Q: The target, a bacterial TerB family tellurite resistance protein, offers a largely helical site where oily and aromatic side chains lie among charged ones. How does a binder cover the former while giving the latter partners or access to water?

The target sequence is: MGKHKNWSEKEFRAYLFLYAADSNFEYNAEEKSFIESKFDVKTLEAIKSETDNLNDFQRSKIITDYIKLKNIKQKKLDQMLDEIKEVYLADGRFDQYEQSIFKMLKKKMKAK

The starting 67-residue minibinder is: SKKEEYLREKERLERLFVIFMNLFVGPKEENHKDAIKFFKENTKTEKEFKKFKKSLFKIIKKLLKNI

This is the structural model for those sequences.
């Protein structure tokens, strides 16, 4: 599997969901159930295996690198952002930290 | 416990700061190491943590307002 540069869009979306879920510092049952309703377990485990040893900077950098590499258009990025927001809302926690992370991701997830 | 909550919040604030640095300073690996060092050096006590937290959220709010 190599680096994230070879991910399909589906794999990138799975990564975004795992990234959002990780903001709570645990992959709890509610988040797991929600994410598994969207992605098959083999995809999630592969992405998790490739990224579990990365630090927070490296995890954030993957997002901007992939968007630039694949030249993802803003309409699609906005759809992905709506999905990320649902992960935060599904946990029942959309506190100051999650709101700030979401807003910064929205700013960071701009097509160029 | 209050100590567990403090440590968990400190981890959350560190992540927020790293994301902020990546967005506004640049995506270089040395910037990550510098950001982590800066965060740890400036949050050694609970008082320093609270001051850092207040400042960071103020900066983020101001920056996102001026888009």
């Amino acid at each position: 599997m190599g680096k994230h540069k070879n991910w399909s869009e589906k794999e990138f979306r799975a990564y975004l969901f795992l990234y959002a879920a990780d903001s709570n510092f645990e992959y709890n049952a509610e988040e797991k159930s929600f994410i598994e309703s969207k992605f098959d377990v083999k995809t999630l485990e592969a992405i998790k295996s490739e990224t579990d040893n990365l630090n927070d900077f490296q995890r954030s950098k993957i997002i901007t690198d992939y968007i630039k590499l694949k030249n993802i258009k803003q309409k699609k990025l906005d759809q992905m952002l709506d999905e990320i927001k649902e992960v935060y809302l599904a946990d029942g926690r959309f506190d100051q930290y999650e709101q700030s992370i979401f807003k910064m991701l929205k700013k960071k997830m701009k097509a160029k | 416990s209050k100590k567990e909550e403090y440590l968990r919040e400190k981890e959350r604030l560190e992540r927020l700061f790293v994301i902020f640095m990546n967005l506004f300073v640049g995506p270089k690996e040395e910037n990550h190491k510098d950001a982590i060092k800066f965060f740890k050096e400036n949050t050694k006590t609970e008082k320093e943590f609270k001051k850092f937290k207040k400042s960071l959220f103020k900066i983020i709010k101001k920056l996102l307002k001026n888009i």

A: We can compare each mutant of the binder with the baseline, the best design so far. All structures and effects here are computed predictions, untested by experiment.

Q: Leu16, in the binder's first helix, rests on target Tyr97, Ser100, Ile101 and Met104. In the model, does Leu16Trp tighten or loosen the complex?

A: Neither, so the baseline stays. Tryptophan keeps target Tyr97 and Ile101 and hydrogen-bonds to Ser100, but loses Met104, perhaps an even trade.

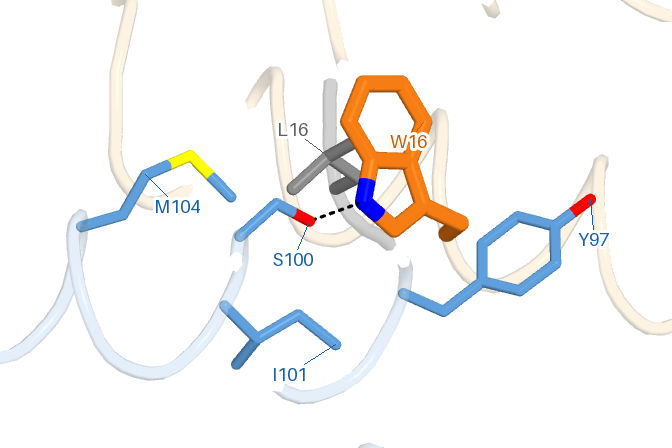
Leu16Trp, with the old side chain gray, the new one orange, and target Tyr97, Ser100, Ile101 and Met104 blue. These views use one predicted model apiece and draw its polar contacts as dashes; some don't hold up in repeat predictions, and the text doesn't count them.

Q: Binder Phe24 lies against target Lys107. Is predicted binding weaker or stronger with Phe24Tyr?

A: Neither. Tyrosine meets the same lysine, and its hydroxyl seems to add little.

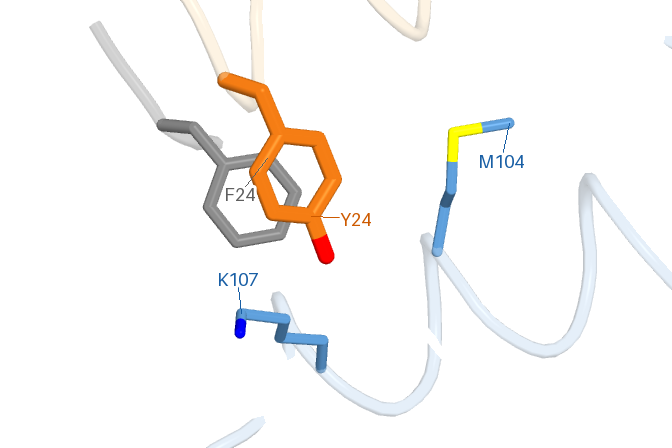
Phe24Tyr beside target Met104 and Lys107.

Q: Binder Arg15 touches target Phe25, forms a salt bridge with Asp56 and hydrogen-bonds to the Asp22 backbone. Is Arg15Asn good or bad for modelled binding?

A: Neither good nor bad. Asparagine makes no lasting contact, but the binder docks differently, which may offset the loss.

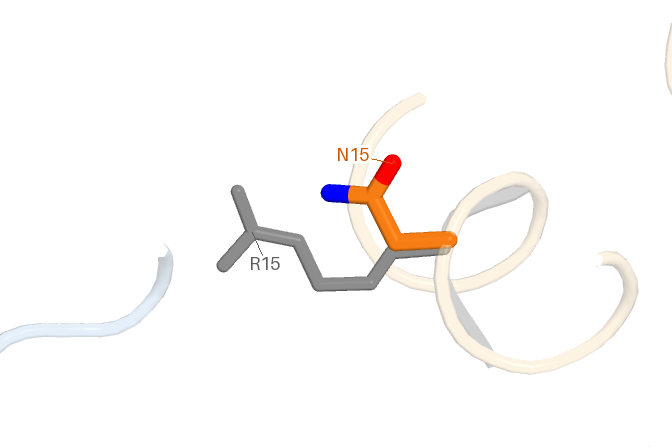
Arg15Asn, with the old binder overlaid on the new pose.

Q: Binder Leu16 covers the patch around target Ile101, while binder Leu23 touches target Met104 and Lys108. Is Leu16Val+Leu23Trp enhancing, neutral or detrimental for predicted affinity?

A: Neutral. Valine retains only target Tyr97 and Ile101, while tryptophan reaches Ser60, Leu105 and Lys108. Shrinking one side chain and enlarging another may balance out.

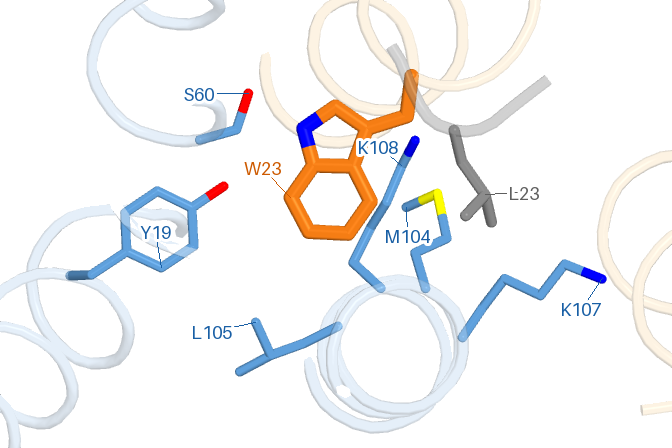
Leu23Trp among target Tyr19, Ser60, Met104, Leu105, Lys107 and Lys108.

Q: Binder Ile19 contacts target Ile101 and Met104. Is Ile19Phe tolerated without loss of predicted affinity?

A: Yes, it even improves, and this becomes the baseline. The ring keeps both contacts and adds target Tyr19, Phe25 and Asp56, probably covering more nonpolar surface. Binder Arg12 gains salt bridges to target Glu26 and Glu98, though binder Arg15 loses its own.

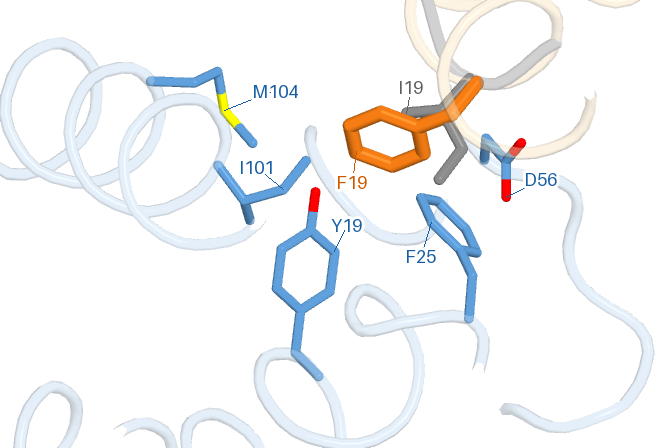
Ile19Phe among target Tyr19, Phe25, Asp56, Ile101 and Met104.

Q: Binder Arg15 now touches only target Phe25, also a partner of that new ring. What does Arg15Leu+Phe19Asn do to the modelled complex?

A: It loosens it. The binder settles differently, with leucine on target Ser60 and asparagine on Ile63. Losing hydrophobic packing is a plausible cause, though the changes are not separated.

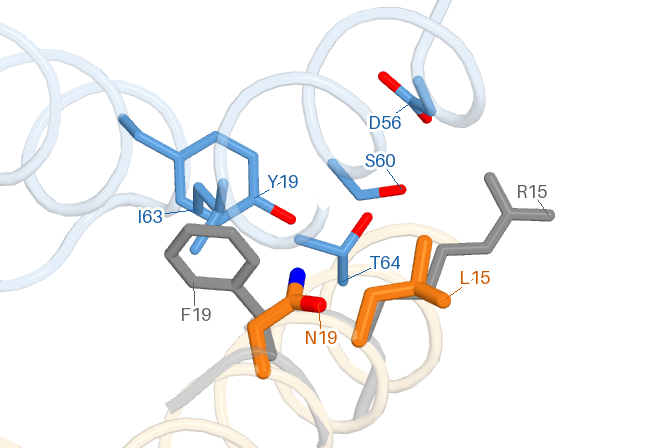
Arg15Leu+Phe19Asn near target Tyr19, Asp56, Ser60, Ile63 and Thr64.

Q: Binder Met21, in the first helix, has no consistent target partner. Is Met21Val expected to bind more weakly or more strongly?

A: More weakly. Valine has no partner either, so direct contacts do not explain it, although binder Arg12 loses its bridge to target Glu98.

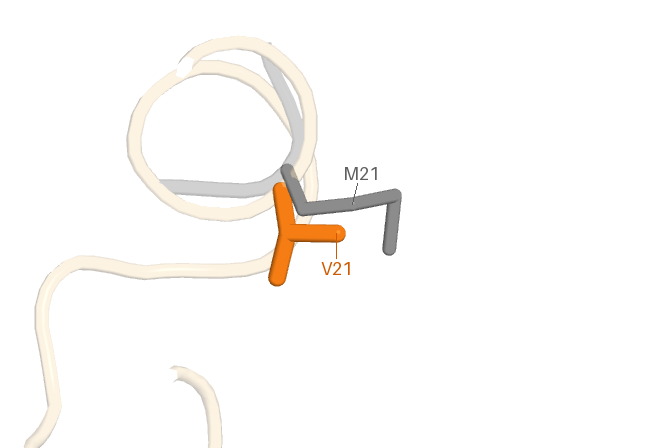
Met21Val, with the old binder overlaid on the new pose.

Q: Binder Phe57, in the third helix, leans on target Gln96 and Tyr97, and the binder's terminal Ile67 on target Lys107. Is Phe57His+Ile67Leu good or bad for predicted binding?

A: Very bad: no reliable docking emerges. The more polar histidine may replace phenylalanine poorly, but either change could contribute.

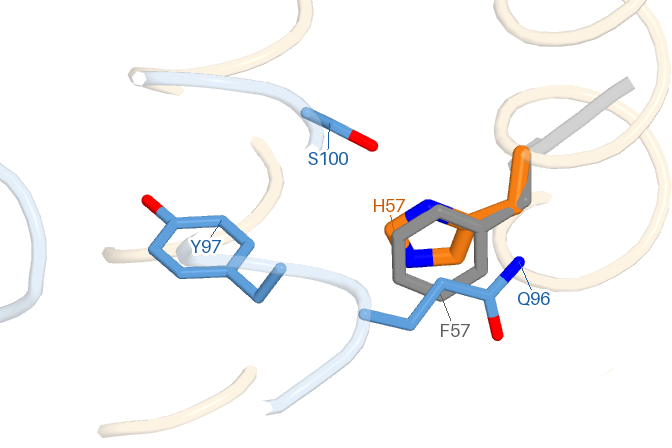
Phe57His beside target Gln96, Tyr97 and Ser100.

Q: Binder Phe19 sits by target Ile101 and Met104, and binder Phe57 by target Tyr97. How would you classify Phe19Tyr+Phe57His?

A: Strongly detrimental in the prediction, with the binder's placement uncertain. Both rings become more polar. Sharing Phe57His with the previous mutant makes histidine a suspect, without proving it responsible.

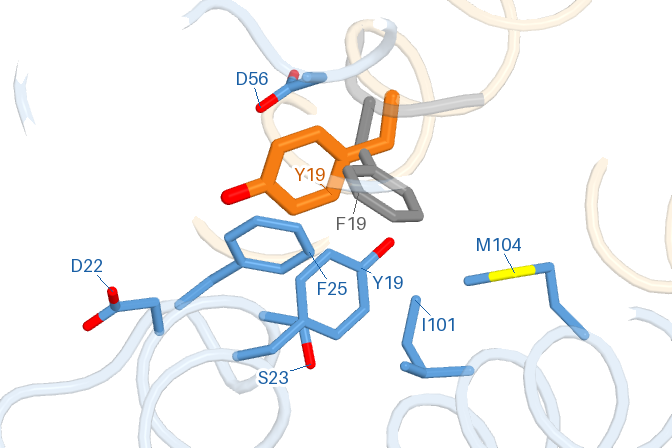
Phe19Tyr overlaid on the earlier pose, near target Tyr19, Phe25, Asp56, Ile101 and Met104.

Q: Pro27, in a binder loop, touches target Asn55 and Phe57. Is Pro27Val tolerated?

A: No, predicted affinity falls. Valine only grazes target Phe57. Proline's rigidity may have held the loop against the surface.

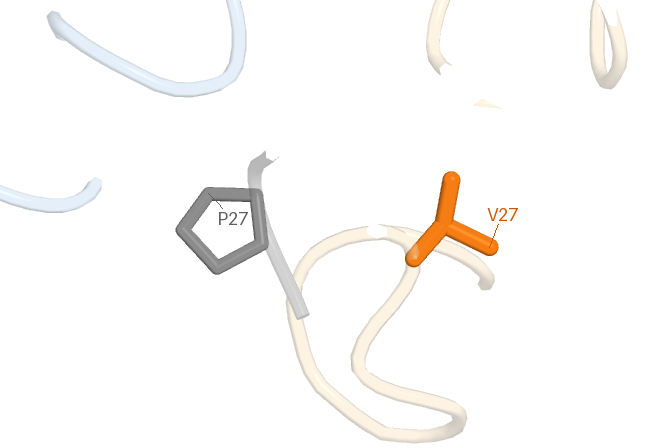
Pro27Val, with the old binder overlaid on the new pose.

Q: Binder Leu16 contacts target Phe25, Tyr97 and Ile101; binder Phe20 contacts target Ser100, Ile101 and Met104. Does Leu16Asn+Phe20Leu tighten or loosen the modelled complex?

A: It loosens it greatly, leaving no trustworthy arrangement. A polar amide and a smaller neighbour probably cover this oily patch badly.

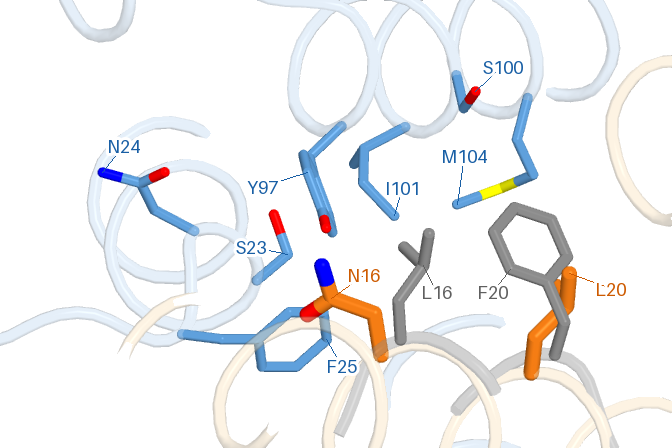
Leu16Asn+Phe20Leu overlaid on the earlier pose, near target Phe25, Tyr97, Ser100, Ile101 and Met104.

Q: Binder Arg12 bridges to target Glu26, Asp95 and Glu98 and hydrogen-bonds to Asn24; binder Phe57 meets target Gln96 and Tyr97. Weaker or stronger with Arg12Pro+Phe57Tyr?

A: Predicted weaker. The binder repositions, with proline brushing target Ser23 and tyrosine on Phe25. Proline removes the charge and may distort the helix, though tyrosine's share is unknown.

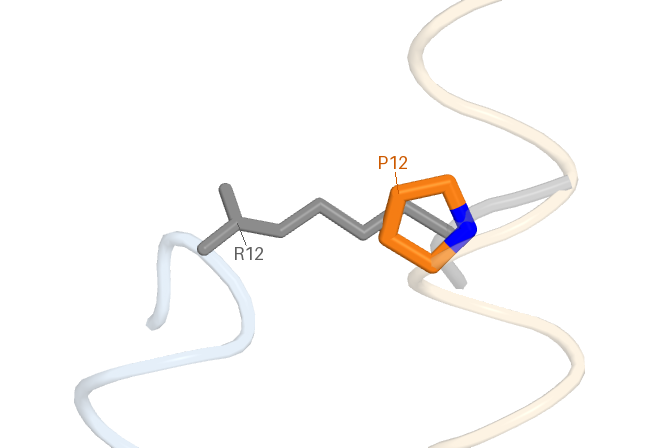
Arg12Pro, with the old binder overlaid on the new pose.

Q: Lys53, in the binder's third helix, skims target Gln96 and Tyr97. Is Lys53Gln good or bad for computed binding?

A: Bad. Glutamine hydrogen-bonds to target Tyr97, but binder Glu9 loses that partner and binder Arg12 loses its bridge to target Glu26. The new bond apparently does not repay those losses.

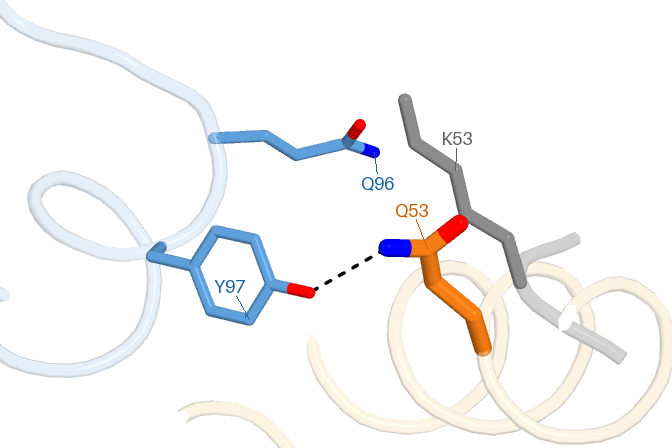
Lys53Gln beside target Gln96 and Tyr97.

Q: Binder Leu23 currently touches just target Met104. Is Leu23Val enhancing, neutral or detrimental?

A: Enhancing in the model, so it joins Ile19Phe in the baseline. Valine lies against target Lys107 and Lys108, and binder Arg15 bridges to target Asp22 and Asp56. The binder shifts, perhaps because the shorter side chain lets it seat better.

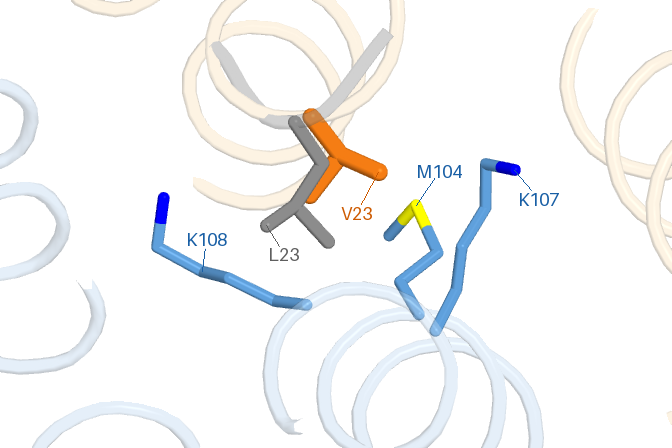
Leu23Val beside target Met104, Lys107 and Lys108.

Q: Binder Phe20 now rests on target Met104. Is Phe20Ile tolerated?

A: No, predicted affinity drops sharply, and no dependable complex forms. Isoleucine is also hydrophobic, so the ring's size or shape probably matters.

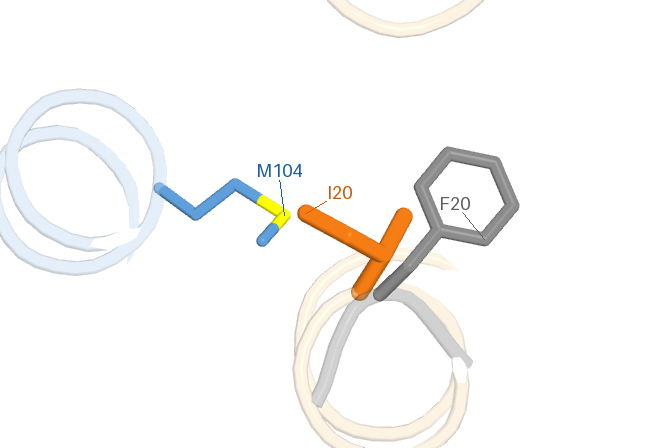
Phe20Ile overlaid on the earlier pose, beside target Met104.

Q: Binder Arg15 pairs with target Asp22 and Asp56, and binder Leu16 covers target Tyr97, Ile101 and Met104. Does Arg15Glu+Leu16Lys tighten or loosen the modelled complex?

A: It loosens it severely, with no convincing placement. Glutamate would face acids and lysine an oily surface, and either could be costly.

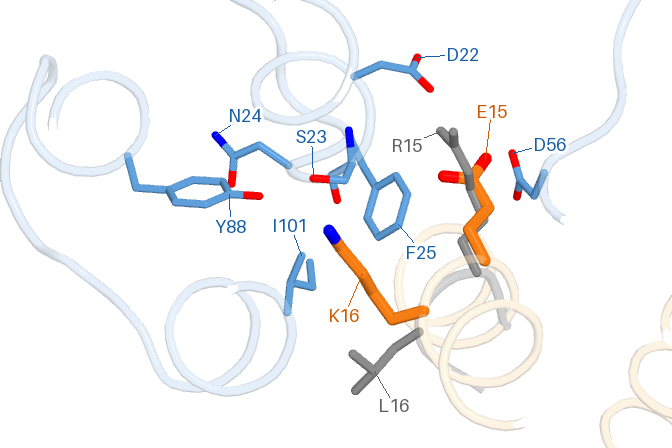
Arg15Glu+Leu16Lys overlaid on the earlier pose, near target Asp22, Phe25, Asp56 and Ile101.

Q: Ile60, in the binder's third helix, touches target Ser100 and Met104; binder Ile67 touches target Lys106 and Lys107. Weaker or stronger with Ile60Leu+Ile67Val?

A: Predicted stronger, and both enter the baseline. Leucine keeps target Met104, valine meets Lys103 and Lys106, and binder Leu64 gains target Ser100. The helix may fit better, but the contacts give no clear explanation.

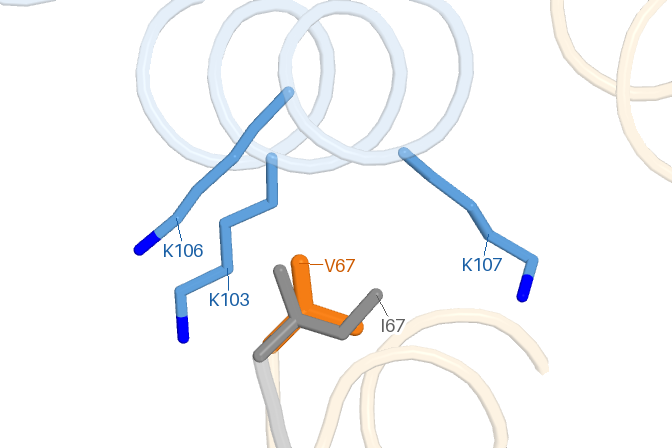
Ile67Val beside target Lys103, Lys106 and Lys107.

Q: Binder Phe19 now contacts target Ile101, Met104, Leu105 and Lys108; binder Asn22 touches target Phe57 and hydrogen-bonds to Lys108. Is Phe19Leu+Asn22Asp good or bad for predicted binding?

A: Good, and both are kept. Leucine holds target Ile101 and Met104, while aspartate hydrogen-bonds to Ser60 and forms a salt bridge with Lys108. The charge pairing may help, but neither change appears alone.

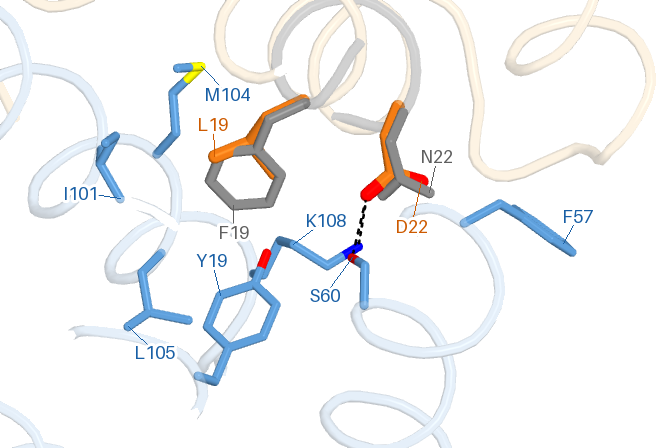
Phe19Leu+Asn22Asp among target Phe57, Ser60, Ile101, Met104, Leu105 and Lys108.

Q: Which design ranks best overall?

A: The one carrying Ile19Leu+Asn22Asp+Leu23Val+Ile60Leu+Ile67Val. It is predicted to bind far better than the start, with a confidently modelled interface.

Its sequence is: SKKEEYLREKERLERLFVLFMDVFVGPKEENHKDAIKFFKENTKTEKEFKKFKKSLFKILKKLLKNV

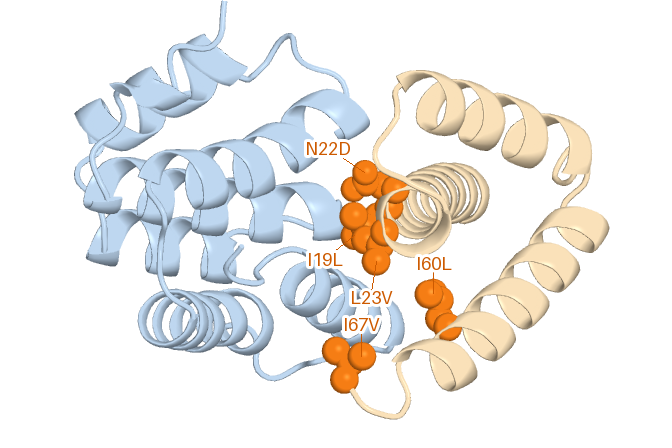
The final complex, with the target pale blue, the binder pale orange, and side chains that differ from the start as orange spheres.

Q: What does this target want from a binder?

A: The predictions favor hydrophobic cover for target Tyr97, Ile101 and Met104, supplied by binder leucines 16, 19 and 60, with binder Phe57 alongside and a compact valine at 23. They also favor keeping binder Phe20, Met21 and Pro27, although none makes a steady target contact in the final model.

Around that centre they favor complementary charge: binder Arg12 toward target Asp95, binder Asp22 toward target Lys108, and the more replaceable binder Arg15 toward target Asp22 and Asp56. They disfavor isoleucine at binder position 20 and glutamine at 53. Judging only from paired changes, they also argue against polar side chains at 16, 19 and 57, an acid at 15, and proline at 12.